Designing a minibinder against an archaeal DtxR-type protein

The surface covered by the binder was mostly helical and had two chemical characters. One part was a hydrophobic patch of phenylalanine, leucine and methionine, bordered by a few basic side chains. The other was an acidic stretch rich in glutamate. It belonged to an HTH dtxR-type domain-containing protein from unclassified Euryarchaeota, and the sequence used may represent a single domain.

Target sequence: MAQALELTENVEMYLKYIYLLSQKNDGPAKTGEISHHLRVAPSSVTEMLDRLQDDGLAKHQKYQGASLTRKGRDIAVKILRRHCTMEYFLAQALGVPEGKYHDEACEMEHVLSEDTAVRLRKFIKQPDTCPDCYDLEKLHCAHLVGKR

Starting binder sequence: MNAEELKEYIEILKALKEYIEEKIEFLKEYMAERLEEFLNSDDPGNEEKEEEMEEFFEKRIRRIERAKKVYRYLDKMEKIVEVALKEAEEEENG

The 94-residue binder laid two helices across this surface. Its Tyr9, Ile12, Leu13, Leu16 and Ile20 on the first helix, with Tyr73, Leu74 and Met77 on the second, covered the hydrophobic patch. Its Lys23, Arg60, Arg63 and Arg66 faced the acidic stretch. All structures and binding outcomes here were predicted by computation, and none came from an experiment. A script chose the mutations, and each mutant was compared with its parent, the best design up to that point.

1. M1I and K69Y together were predicted to diminish binding. In the parent, the binder's Met1, in the N-terminal loop, rested against target Phe123, while its Lys69 on the second helix sat near the like-charged target Lys100. Removing that repulsion might have seemed helpful, but the mutant could not be placed reliably on the target, so there were no new contacts to explain the loss. The starting design remained the parent.

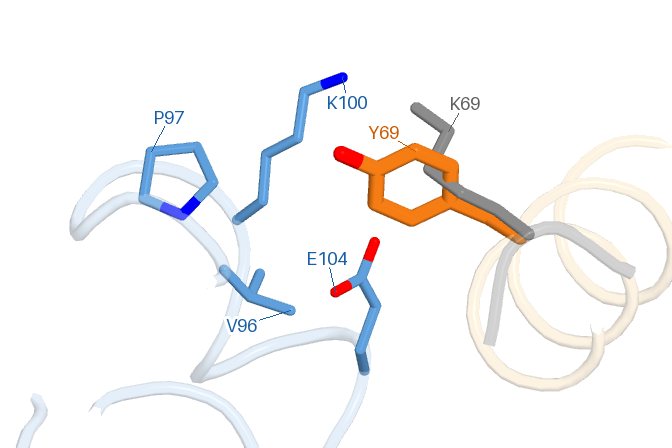
K69Y beside target Val96, Pro97, Lys100 and Glu104, with the old side chain in gray, the new one in orange and target residues in blue. Only one of the repeated predictions is pictured each time, with dashes for its possible hydrogen bonds; the description keeps to bonds found in a majority of the models.

2. Combining Y9F, I20V and F26N, all on the first helix, was predicted to diminish binding, and the mutations were dropped. Binder Phe9 still met target Phe89 and Phe123, and binder Val20 still reached target Met108. Binder Asn26, however, only grazed target Ala2 and Leu5, where phenylalanine had covered both along with Glu6, and binder Tyr30 lost touch with Ala2. Losing this aromatic cover was a plausible cause, though the other mutations may have contributed.

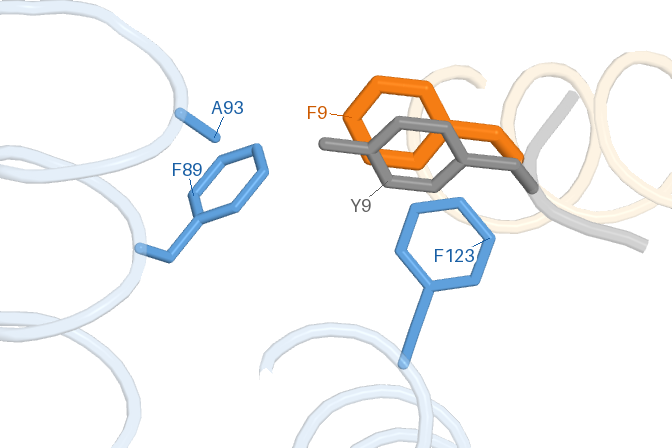
Y9F with target Phe89, Ala93 and Phe123.

3. The mutant carrying L16I and K69D was predicted to boost binding. On the first helix, binder Ile16 kept leucine's contact with target Thr116 but exchanged target Phe89 and Met108 for Leu112. Binder Asp69 turned the repulsion with target Lys100 into a salt bridge, although it lay near the acidic target Glu104. Nearby, binder Val70 gained contact with target Leu90, and binder Tyr73 formed a hydrogen bond to Lys100. Either the repacking or the charge reversal could have helped, and both mutations were carried forward.

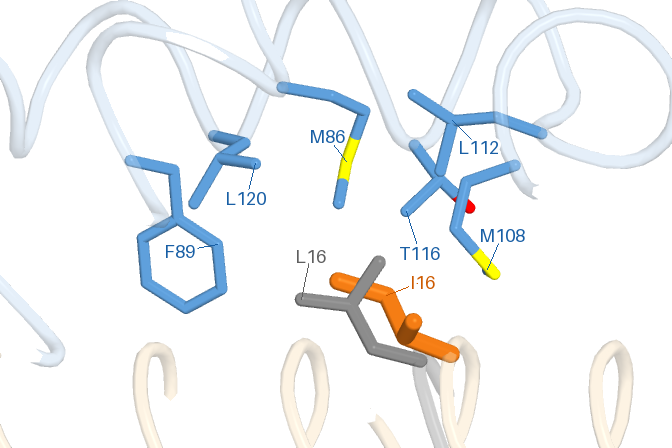
L16I among target Met86, Phe89, Met108, Leu112, Thr116 and Leu120.

4. E8R, L27M and R63M were predicted to diminish binding sharply. On the parent's first helix, Glu8 had formed salt bridges with target Arg119 and Lys122, while Leu27 had scarcely reached target Glu6. On its second, Arg63 had paired with target Glu6, Glu9 and Glu107. No dependable bound arrangement emerged for the mutant, possibly because it had lost complementary charges in two separate regions. It was discarded.

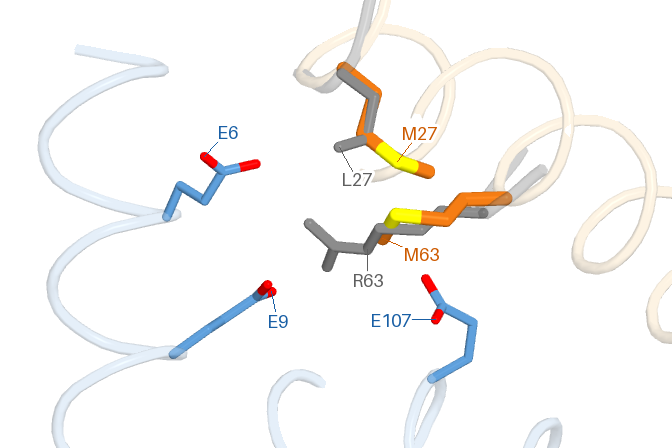
R63M and L27M, overlaid on the parent's pose, near target Glu6, Glu9 and Glu107.

5. Pairing E8V with R63M was predicted to diminish binding, so the parent stood. Binder Val8 only brushed target Arg119 and Phe123. Binder Met63 still lay against target Glu107, but a neutral side chain could not replace arginine's salt bridges. A new contact between binder Tyr73 and target Glu104 apparently did not compensate. Lost charge pairing was the likely explanation, though the share of each site was unknown.

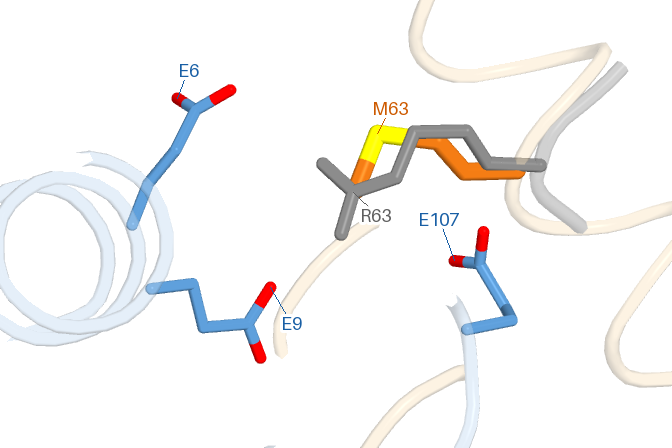
R63M with target Glu6, Glu9 and Glu107.

6. With E11S and A67L, the prediction was a boost in binding, and this mutant became the parent. On the second helix, binder Leu67 reached target Glu107, where alanine had made no lasting contact. On the first, binder Ser11 held target Arg119 through a hydrogen bond in place of glutamate's salt bridge. Binder Lys23 meanwhile lost its interactions with Glu107. Even a glutamate offers nonpolar carbons for a leucine to lean on, so added packing may have outweighed the lost polar contacts, but neither mutation was tested alone.

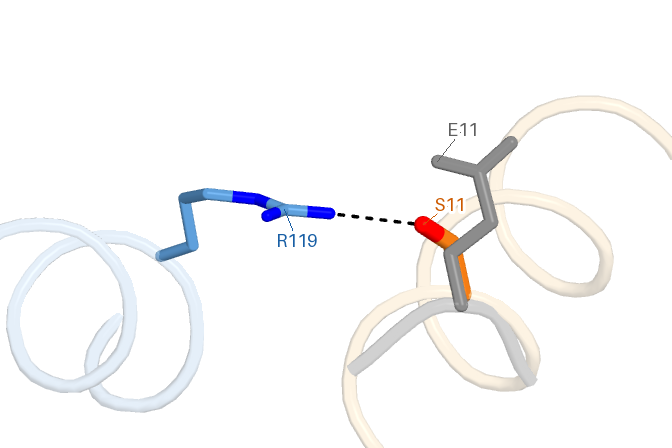
E11S beside target Arg119.

7. Y73F and M77L, on the second helix, were predicted to diminish binding greatly and were not kept. Binder Tyr73 had lain against target Leu90, Leu94 and Val96 while hydrogen bonding to target Lys100 and Glu104, and binder Met77 had touched Leu94. The mutant's position on the target was uncertain. Tyrosine suits a boundary between oily and charged surfaces, so removing its hydroxyl may have been costly, although the effect of M77L could not be separated out.

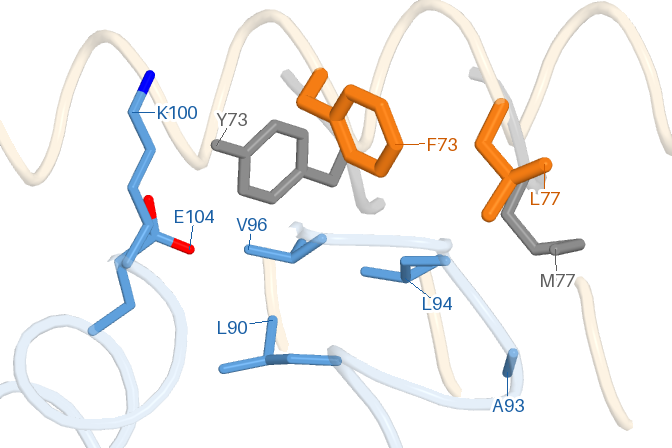
Y73F and M77L with target Leu90, Ala93, Leu94, Val96, Lys100 and Glu104.

8. V70L together with M77L was predicted to diminish binding, leaving the parent in place. On the second helix, binder Leu70 retained valine's contacts with target Leu90 and Glu104 but lost Met108, while binder Leu77 kept target Leu94 and added Phe89. On the other helix, binder Lys23 regained a hydrogen bond to the backbone of target Glu107, but binder Ile16 lost target Leu112 and Thr116, and binder Tyr19 lost target Val111. These scattered changes suggested that extra bulk at position 70 might have shifted how the helices sat.

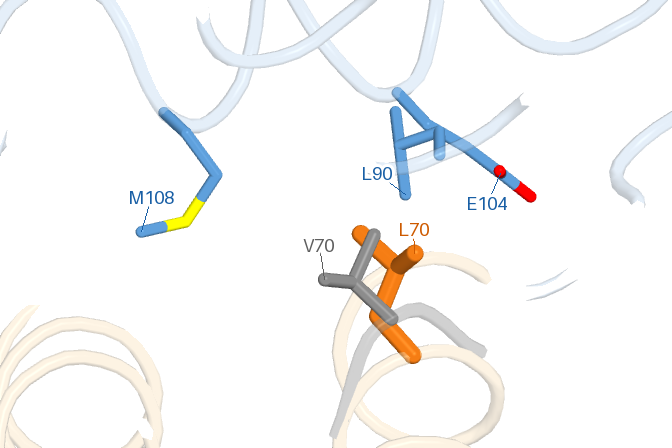
V70L with target Leu90, Glu104 and Met108.

9. For F26Y and V70D, predicted binding was greatly diminished, and the mutant was set aside. Binder Phe26 had covered target Ala2 and Leu5, and binder Val70 had nestled among target Leu90, Glu104 and Met108. The modelled complex was too uncertain to interpret. On chemical grounds, aspartate was the stronger suspect, since it would have put a negative charge between hydrophobic side chains and beside another acid.

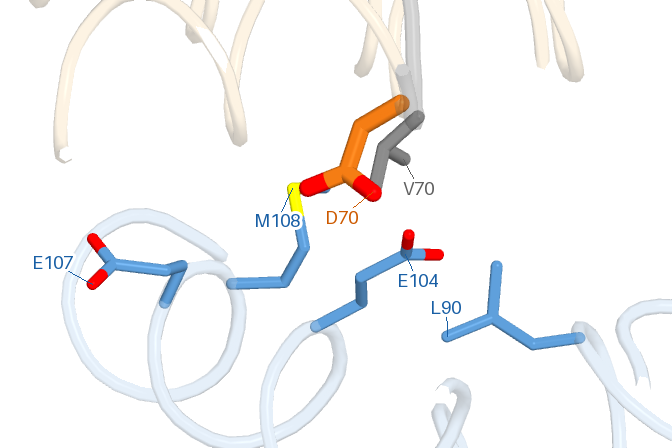
V70D near target Leu90, Glu104, Glu107 and Met108.

10. The combination of E8K, Y9I and R60Y was predicted to diminish binding severely. Binder Lys8 lost glutamate's salt bridge to target Arg119 and its contact with target Phe123. Binder Ile9 still touched Phe123 but no longer reached target Phe89. On the second helix, binder Tyr60 lay against target Glu6 and hydrogen bonded to it, replacing a salt bridge. Each mutation gave something up, and the losses may have added together. None was retained.

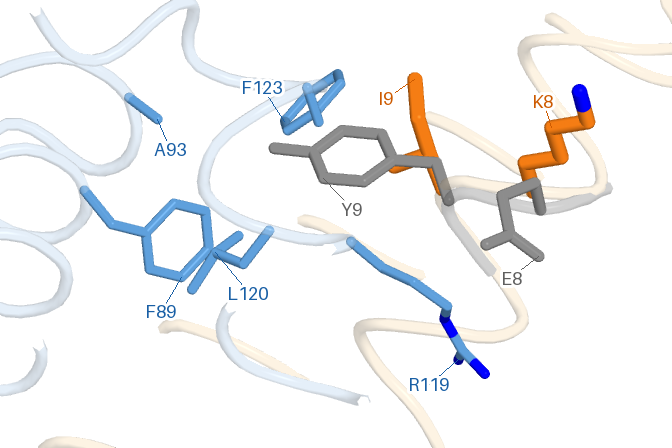
Y9I and E8K with target Phe89, Ala93, Arg119, Leu120 and Phe123.

11. Y19S and R66Y were predicted to leave binding essentially unchanged, and the parent was kept. On the first helix, binder Tyr19 had contacted target Val111 and hydrogen bonded to target Ser113 and Thr116, whereas the short serine hardly reached Val111. On the second, binder Tyr66 gave up arginine's salt bridge with target Glu107 but hydrogen bonded to target Asp103 and spread over Asp103, Glu104 and Glu107. A gain may have offset a loss, or neither change mattered much.

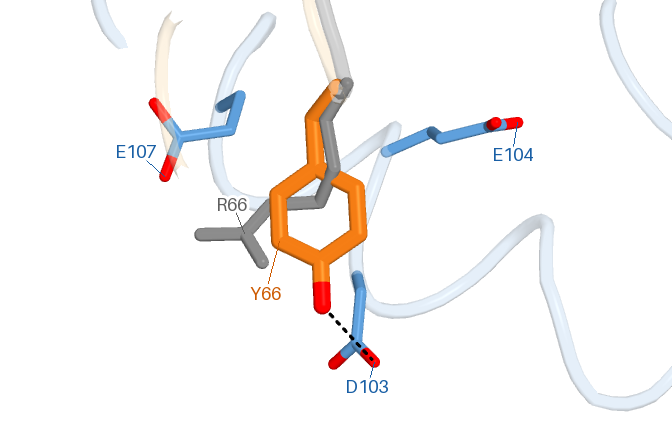
R66Y with target Asp103, Glu104 and Glu107.

12. Introducing E8R and K23R on the first helix was predicted to diminish binding. Binder Arg23 preserved lysine's salt bridge with target Glu9 and its contact with target Val111. Binder Arg8, in contrast, lost the pairing with target Arg119 and only skimmed target Phe123. Binder Arg66 also lost its packing against target Glu107. Because position 23 kept its partners, the charge reversal at position 8 seemed the likelier cause. Both mutations were dropped.

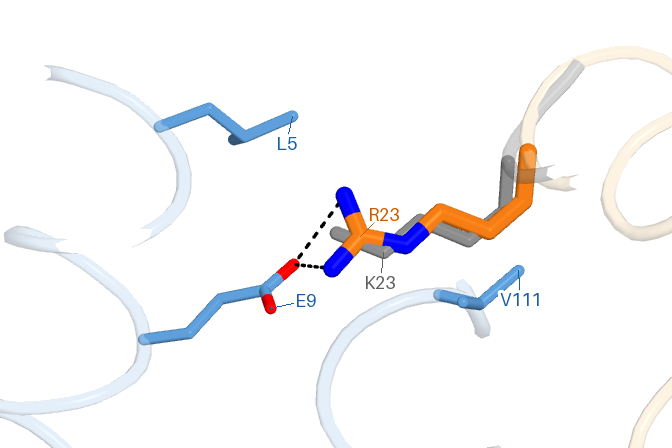
K23R beside target Leu5, Glu9 and Val111.

13. A mutant with M1V, S11D and V70N was predicted to diminish binding steeply and went no further. In the parent, these binder positions had met target Phe123, target Arg119 and the site between target Leu90 and Met108, respectively. No trustworthy model of the new contacts emerged. Alongside the earlier V70D mutant, this suggested that position 70 tolerated even an uncharged polar group poorly, though other mutations were present each time.

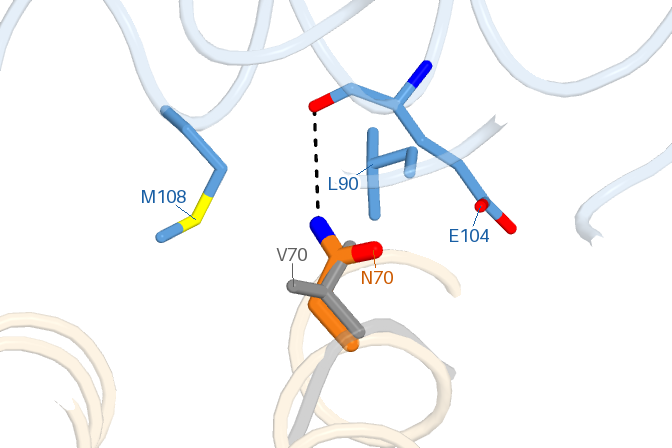
V70N with target Leu90, Glu104 and Met108.

14. With Y19S, R66Y and D69R, predicted binding stayed about level, and the parent was retained. Binder Ser19 and Tyr66 behaved as in mutant 11. Binder Arg69 replaced aspartate's repulsion from target Glu104 with a salt bridge, while binder Tyr73 lost its hydrogen bond to target Lys100. Only D69R distinguished this mutant from mutant 11, so it appeared to have little net effect. With both Lys100 and Glu104 close by, either charge could apparently find a partner.

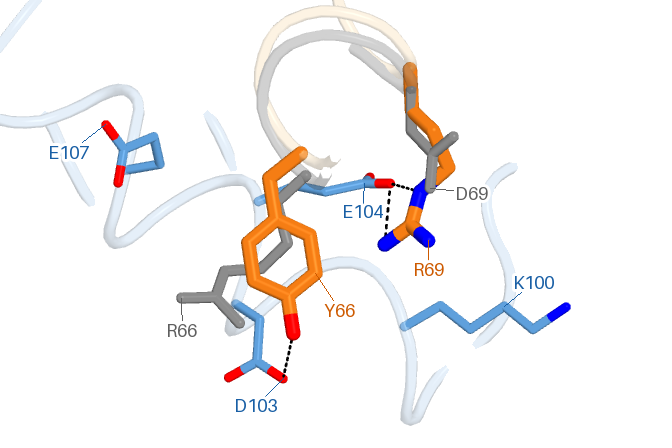
R66Y and D69R with target Lys100, Asp103, Glu104 and Glu107.

15. L13Q, R63Y and L74E were predicted to diminish binding by a wide margin and were rejected. Binder Leu13 and Leu74 had converged on target Phe89 from the two helices, and binder Arg63 had engaged target Glu6, Glu9 and Glu107. The mutant had no reliable placement. Making hydrophobic positions polar while removing a well-matched positive charge probably harmed both parts of the interface.

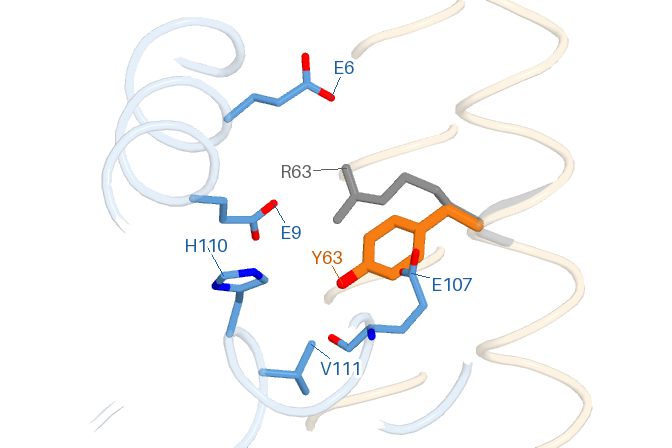
R63Y, overlaid on the parent's pose, near target Glu6, Glu9, Glu107, His110 and Val111.

16. Together, Y19E, K28R and E90K were predicted to boost binding, and all were carried forward. Binder Glu19 kept the hydrogen bonds to target Ser113 and Thr116 and added a bond to the Ser113 backbone, while giving up tyrosine's packing against target Val111 and Thr116. Binder Arg66 lost its packing against target Glu107. Binder positions 28 and 90, on the first and second helices, had no persistent target contact before or after. A carboxylate is a good acceptor for backbone amides and hydroxyls, which made Glu19 the most plausible contributor, though indirect effects of the others remained possible.

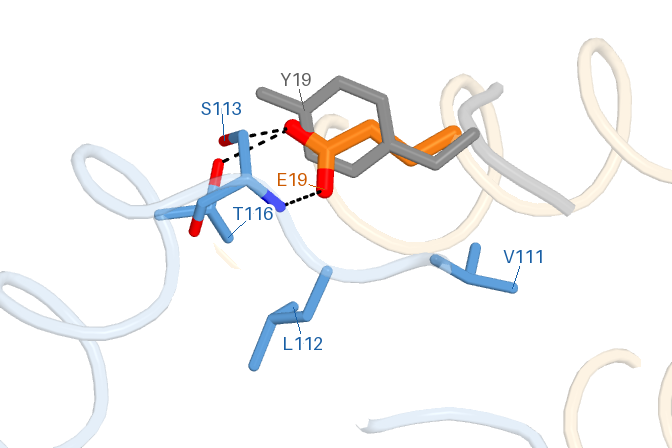
Y19E with target Val111, Leu112, Ser113 and Thr116.

17. E18S and K76E made no appreciable difference to predicted binding and were not adopted. Neither binder position 18 on the first helix nor 76 on the second engaged the target consistently, in parent or mutant, which fitted the neutral outcome.

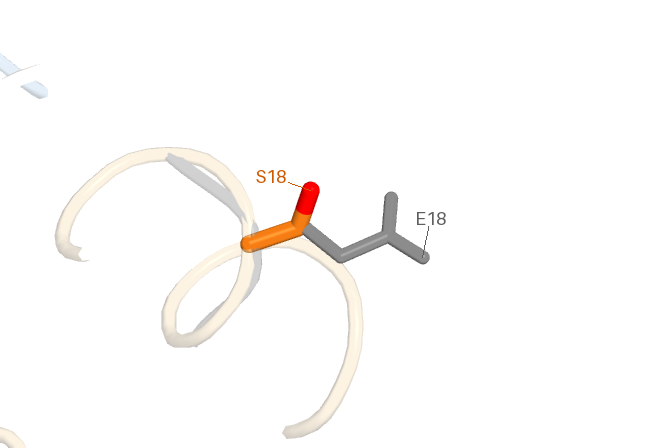
E18S, with no target residue near enough to be drawn.

The best design overall was mutant 16, which carried E11S, L16I, Y19E, K28R, A67L, K69D and E90K. It was predicted to bind far better than the starting design, and its interface was modelled with confidence.

Final binder sequence: MNAEELKEYISILKAIKEEIEEKIEFLREYMAERLEEFLNSDDPGNEEKEEEMEEFFEKRIRRIERLKDVYRYLDKMEKIVEVALKEAEKEENG

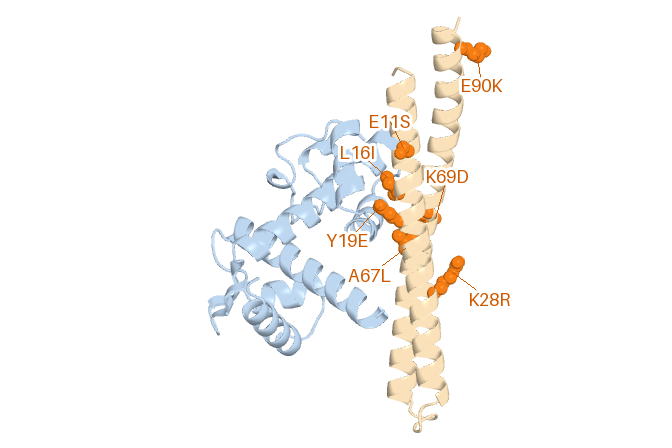
The whole final complex, with the target in pale blue, the binder in pale orange and side chains that differ from the start as orange spheres.

The predictions favored a binder that matched each part of this surface. The target's Phe89, Leu90, Leu94, Met108, Leu112, Leu120 and Phe123 were covered by nonpolar or aromatic side chains at binder positions 9, 12, 13, 16, 20, 70, 73, 74 and 77. Valine appeared best suited to position 70, and tyrosine to position 73, where the patch met charged residues. Around this core, the favored binder set its Glu8 against target Arg119, and its Lys23, Arg60 and Arg63 against the acidic cluster of target Glu6, Glu9 and Glu107. Predicted gains accompanied binder Ile16 with Asp69, Ser11 with a Leu67 that reached target Glu107, and a hydrogen-bond acceptor, Glu19, beside the backbone of target Ser113. Binder positions 19, 66 and 69 nevertheless accepted quite different side chains in combination.

The predictions argued against removing the binder's negative charge at position 8 or its positive charge at 63, placing a larger or polar residue at 70, making 13 and 74 polar, or losing the rings at 9 and 26 or the hydroxyl at 73. Because every mutant carried several mutations, these preferences were inferences, best supported at positions 8, 63 and 70, where different substitutions repeatedly accompanied weaker predicted binding.